Biochemist: The target is a response regulator transcription factor from Cytophagales, possibly a single domain of it: MKILICDDDSALVSMIRFKLSRENLGEIIKAADGREARKLIEQERPDLIVTDVHMPFHTGLEIIAYVRQELRLQTPIIILSAEGLEETVLQAFNLGANDFLSKPFSPAELAIRVRRLLQKL

The starting design is a 78-residue minibinder: MRRRRARRFVERVARILRRYRLESGVNFVRDELEESPDDDEVADTIHEFAEDVRDELPEEYHEMLDQILAEYRRYRRQ

How does it sit?

Structural biologist: Every structure and binding effect here is computed, not measured. The binder's second and third helices do most of the work. Its F28 and F49 cover a hydrophobic target patch formed by M15, F18 and P107. Around them, acidic binder side chains pair with target R17, K19 and R22.

Biochemist: Is the binder variant F28Y/D52M predicted to bind more strongly?

Structural biologist: No, it is predicted to bind far more weakly. The tyrosine still meets target F18 and P107, but the methionine gives up a salt bridge to target R17 and gains nothing. That unreplaced contact may matter, as may the tyrosine's hydroxyl in a nonpolar patch.

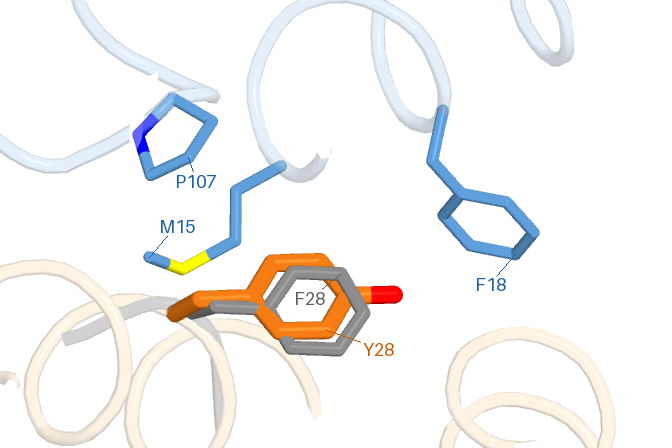
F28Y beside target M15, F18 and P107, with the old side chain gray, the new one orange and target residues blue. Dashes in these pictures mark polar contacts in a single prediction; the text follows the consensus of the predictions, so the two can differ.

Biochemist: Does S24F/V53Y enhance binding?

Structural biologist: No, it reduces predicted binding. Binder F24 nestles among target L12, M15, I16, F105 and P107, and binder Y53 reaches target R17 and F18. However, binder E32 and D52 lose their salt bridges, so the added bulk may disturb the charge pairing.

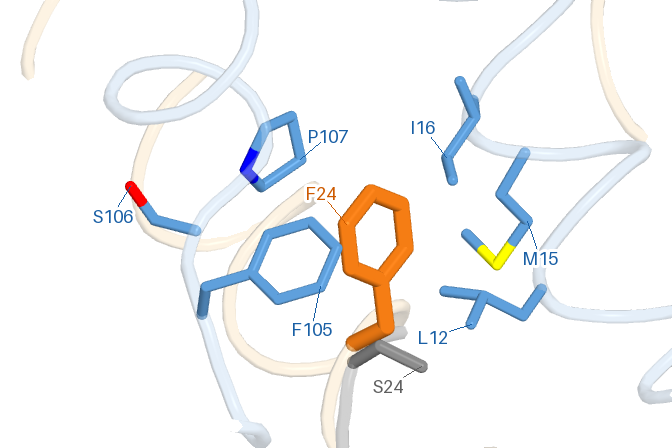
S24F with target L12, M15, I16, F105 and P107.

Biochemist: Would E48R/F49W outcompete the parent sequence?

Structural biologist: No, it would be expected to lose. The tryptophan keeps the old ring's contacts and hydrogen-bonds to target S14, but the charge reversal removes a salt bridge to target R22. Binder E32 pairs with that arginine instead, abandoning target K19.

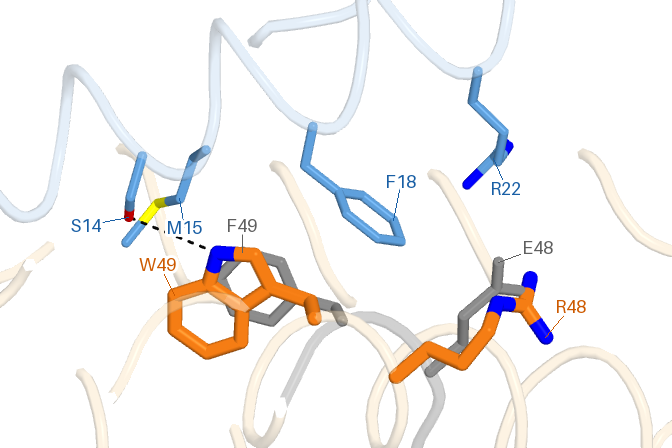
E48R/F49W with target S14, M15, F18 and R22.

Biochemist: How does S24R/F49L stack up against the parent sequence?

Structural biologist: Far behind it in predicted binding. The binder cannot be placed reliably on the target, so there are no contacts to explain why.

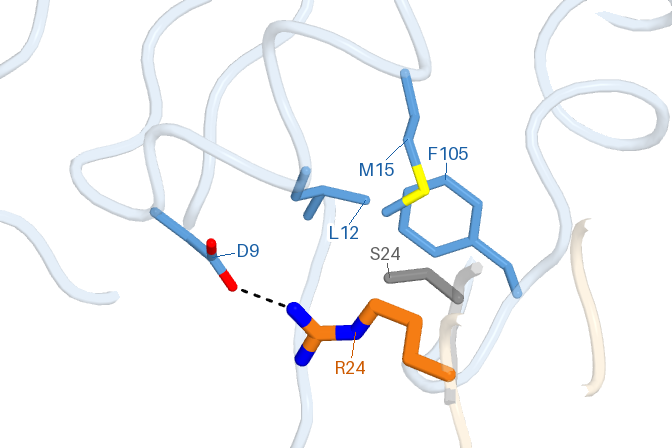
S24R with target D9, L12, M15 and F105.

Biochemist: Any binding penalty from D52W/V53L/Y61L?

Structural biologist: None predicted, and no bonus either. Binder W52 replaces the salt bridge to target R17 with packing against it and hydrogen bonds to target S14. Binder L53 shifts from target S14 to M15, while binder L61 lets go of target A11. Gains and losses may cancel, and the parent sequence stays.

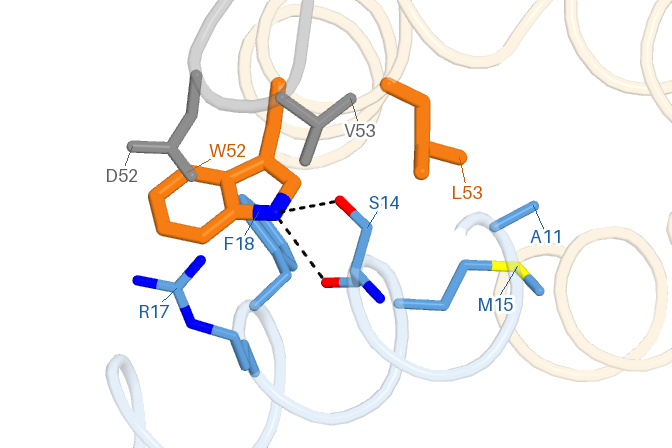
D52W/V53L with target S14, M15, R17 and F18.

Biochemist: Does N27L/E56D do anything to binding at all?

Structural biologist: Yes, it greatly strengthens predicted binding, and this becomes the parent sequence. Where the asparagine met only target S106, the leucine also lies against target P104 and F105, which suit a nonpolar side chain. The shorter aspartate leaves target S14 but bridges both R17 and K30 on the target. Binder S24 also gains a hydrogen bond to the backbone of target F105. Neither mutation can be credited alone.

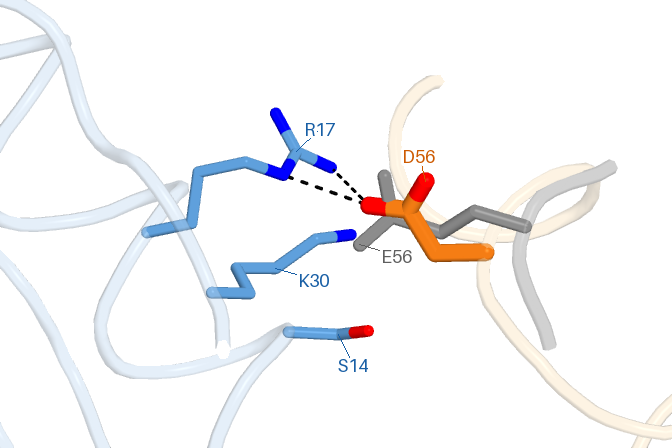
E56D with target S14, R17 and K30.

Biochemist: Is S24V/D31L/D52L predicted to bind more strongly?

Structural biologist: No, the prediction is far weaker, with no trustworthy bound arrangement. The original side chains hydrogen-bond to target F105 and S106 and pair with target R17. Nonpolar replacements can do neither, which may explain it.

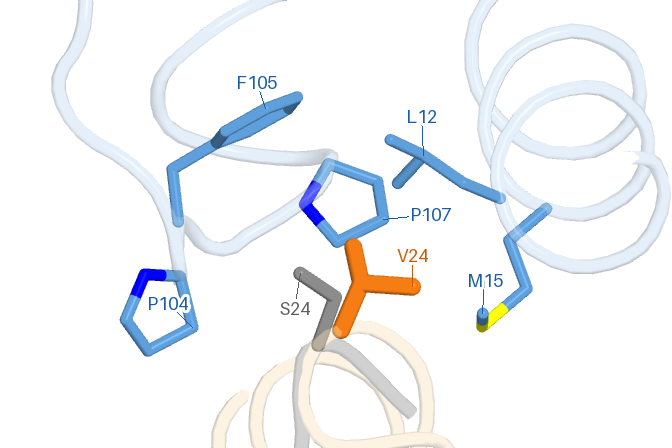
S24V laid onto the parent's pose, near target L12, M15, P104 and F105.

Biochemist: Does S24N/D52M enhance binding?

Structural biologist: No, it sharply reduces modelled binding. The asparagine keeps the hydrogen bond to target F105 and adds contact with target L12 and P104. But the methionine cannot pair with target R17, and binder D56 loses target K30. Those broken salt bridges seem the likelier cause.

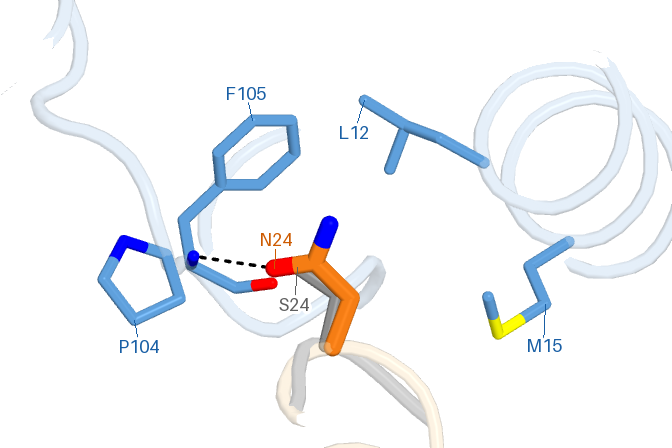
S24N with target L12, M15, P104 and F105.

Biochemist: Would S24N/E35L/D56H outcompete the parent sequence?

Structural biologist: No, it is expected to lose heavily. The asparagine again reaches target L12 and P104, but removing the acids costs their salt bridges to target K19, R17 and K30, and binder D52 loses its own. The histidine's contacts with target S10, A11 and S14 apparently cannot compensate.

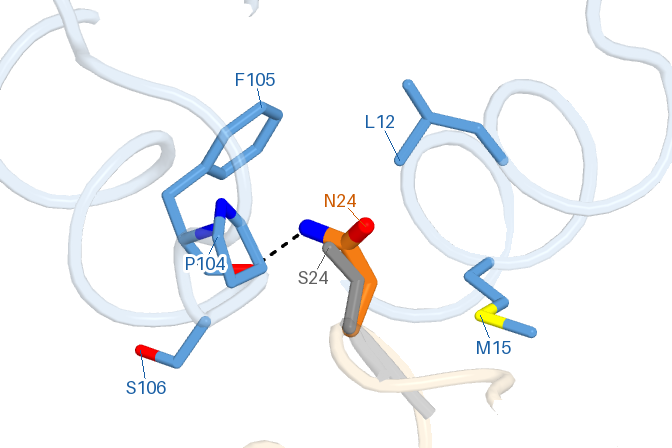
S24N with target L12, P104, F105 and S106.

Biochemist: How does F28W/F49L compare with the parent sequence?

Structural biologist: Far behind it, as predicted binding goes. Binder position 28 still touches target F18 and P107, and position 49 target M15 and F18. The contacts don't explain the drop, though the phenylalanines may simply fit better.

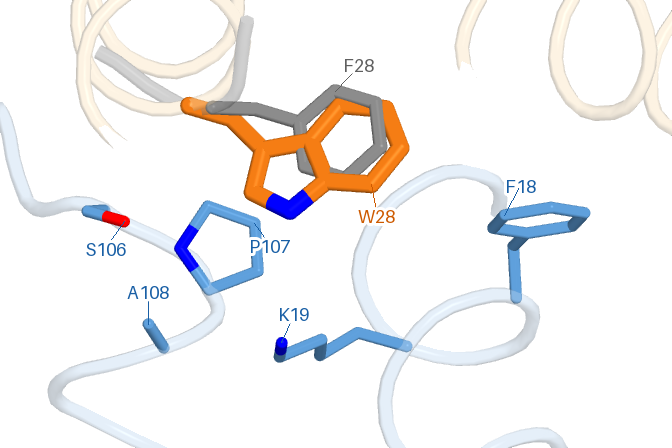
F28W with target F18, K19 and P107.

Biochemist: Any binding penalty from S24N/G25N/D31E?

Structural biologist: None; it's a predicted bonus, and this becomes the parent sequence. Binder N24 keeps its hydrogen bond while settling against target L12, P104 and F105. Binder N25 and F28 now rest on target M15. The longer glutamate retains target S106 and reaches target A108, hydrogen-bonding to its backbone. These gains may outweigh a few lost contacts, including binder Y61 with target A11, but the mutations share the credit.

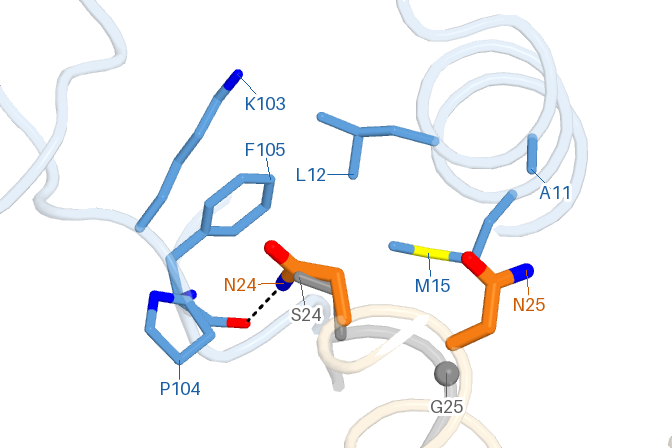
S24N/G25N with target L12, M15, P104 and F105.

Biochemist: Does F49D/V53W/P58L do anything to binding?

Structural biologist: Yes, it greatly weakens predicted binding. The tryptophan adds contacts with target S10 and A11, and the leucine finds no lasting partner. Binder positions 49 and 25 both lose target M15, and putting a charge against that hydrophobic patch is probably costly.

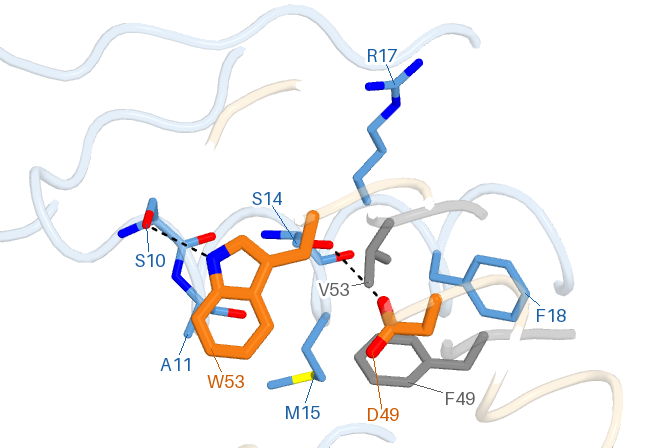
F49D/V53W with target S10, A11, S14, M15 and F18.

Biochemist: Is L22I/N24E/E31F predicted to bind more strongly?

Structural biologist: No, its computed binding is far weaker. The isoleucine keeps target A11, but the other mutations remove hydrogen bonds to target F105, S106 and A108, and the salt bridges to target K19 vanish. Packing alone seems a poor substitute along this target loop.

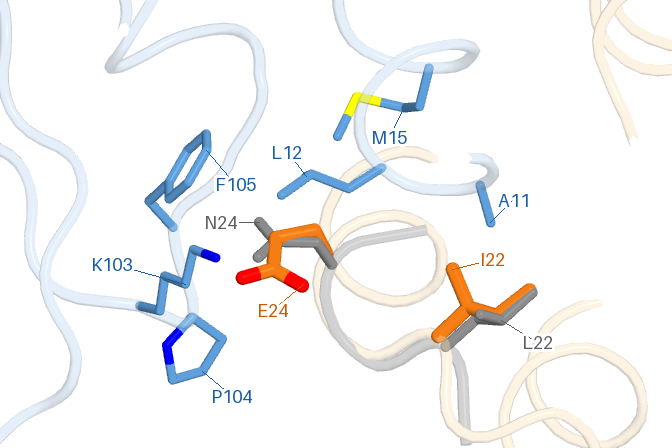
L22I/N24E with target A11, L12, M15, P104 and F105.

Biochemist: Does F28N/D56E enhance binding?

Structural biologist: No, predicted binding falls steeply. The glutamate preserves the aspartate's links to target S14, R17 and K30. The asparagine loses target F18, and binder E32 loses target K19. I suspect the missing ring, though the mutations come together.

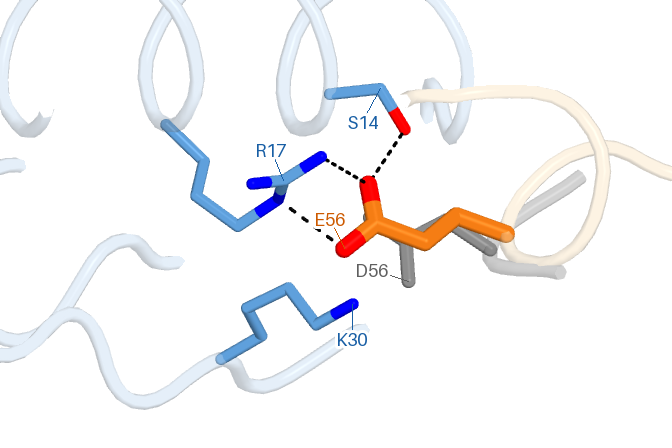
D56E with target S14, R17 and K30.

Biochemist: Would F28D/F49L/D56I outcompete the parent sequence?

Structural biologist: No, it is expected to lose by a wide margin. No dependable complex emerges, so I can only infer that removing both central rings and the acid facing target R17 and K30 leaves too little grip.

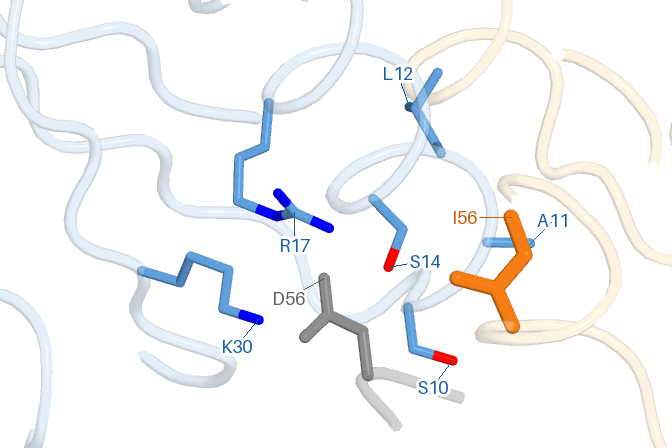
D56I laid onto the parent's pose, near target S14, R17 and K30.

Biochemist: How does E23S/V42I/T45V stack up?

Structural biologist: Far behind the parent sequence in modelled binding. Binder S23 gains target P104, binder V45 adds target R22, and binder I42 makes no sustained contact. Meanwhile, salt bridges break between binder E48 and target R22, and between binder D56 and target R17. The harm may therefore be indirect.

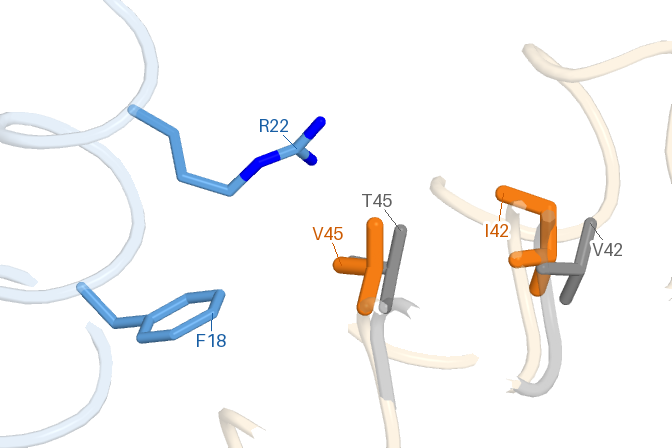
V42I/T45V with target F18 and R22.

Biochemist: Any binding penalty from E31I/D52E?

Structural biologist: Yes, a large predicted one. The isoleucine only grazes target S106, forfeiting the hydrogen bonds there and at target A108. The longer acid switches from target R17 to R22, so keeping a charge need not keep its partner.

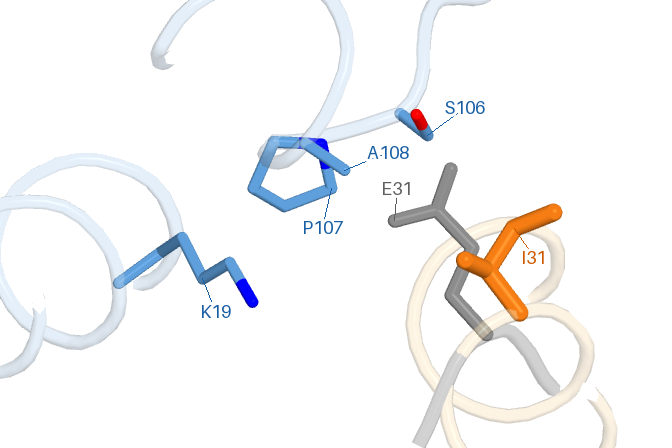
E31I with target K19, S106, P107 and A108.

Biochemist: Which design comes out best overall?

Structural biologist: The one carrying S24N/G25N/N27L/D31E/E56D, which has a confidently modelled interface and is predicted to bind far better than the start: MRRRRARRFVERVARILRRYRLENNVLFVREELEESPDDDEVADTIHEFAEDVRDDLPEEYHEMLDQILAEYRRYRRQ

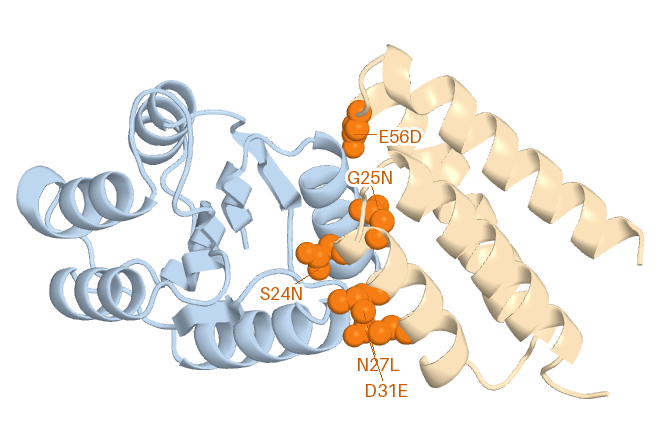
The final complex, with the target pale blue, the binder pale orange and the side chains changed from the start as orange spheres.

Biochemist: What does this target want from a binder?

Structural biologist: The predictions favor phenylalanines at binder positions 28 and 49, over target M15, F18 and P107. Along the target stretch from P104 to A108, they favor leucine at binder position 27, flanked by hydrogen-bonding side chains: a small neutral one at 24 and an acid at 31. Binder N25 adds contact with target M15. Around the rim, they favor acids at binder positions 32 and 35 for target K19, 48 for target R22, 52 for target R17, and 56 for target R17 and K30.

They disfavor resizing or charging the central rings, swapping hydrogen-bonding side chains for hydrophobic ones, and removing rim acids, although one variant with tryptophan at binder position 52 holds level. Since every variant combines mutations, each single-position preference remains an inference.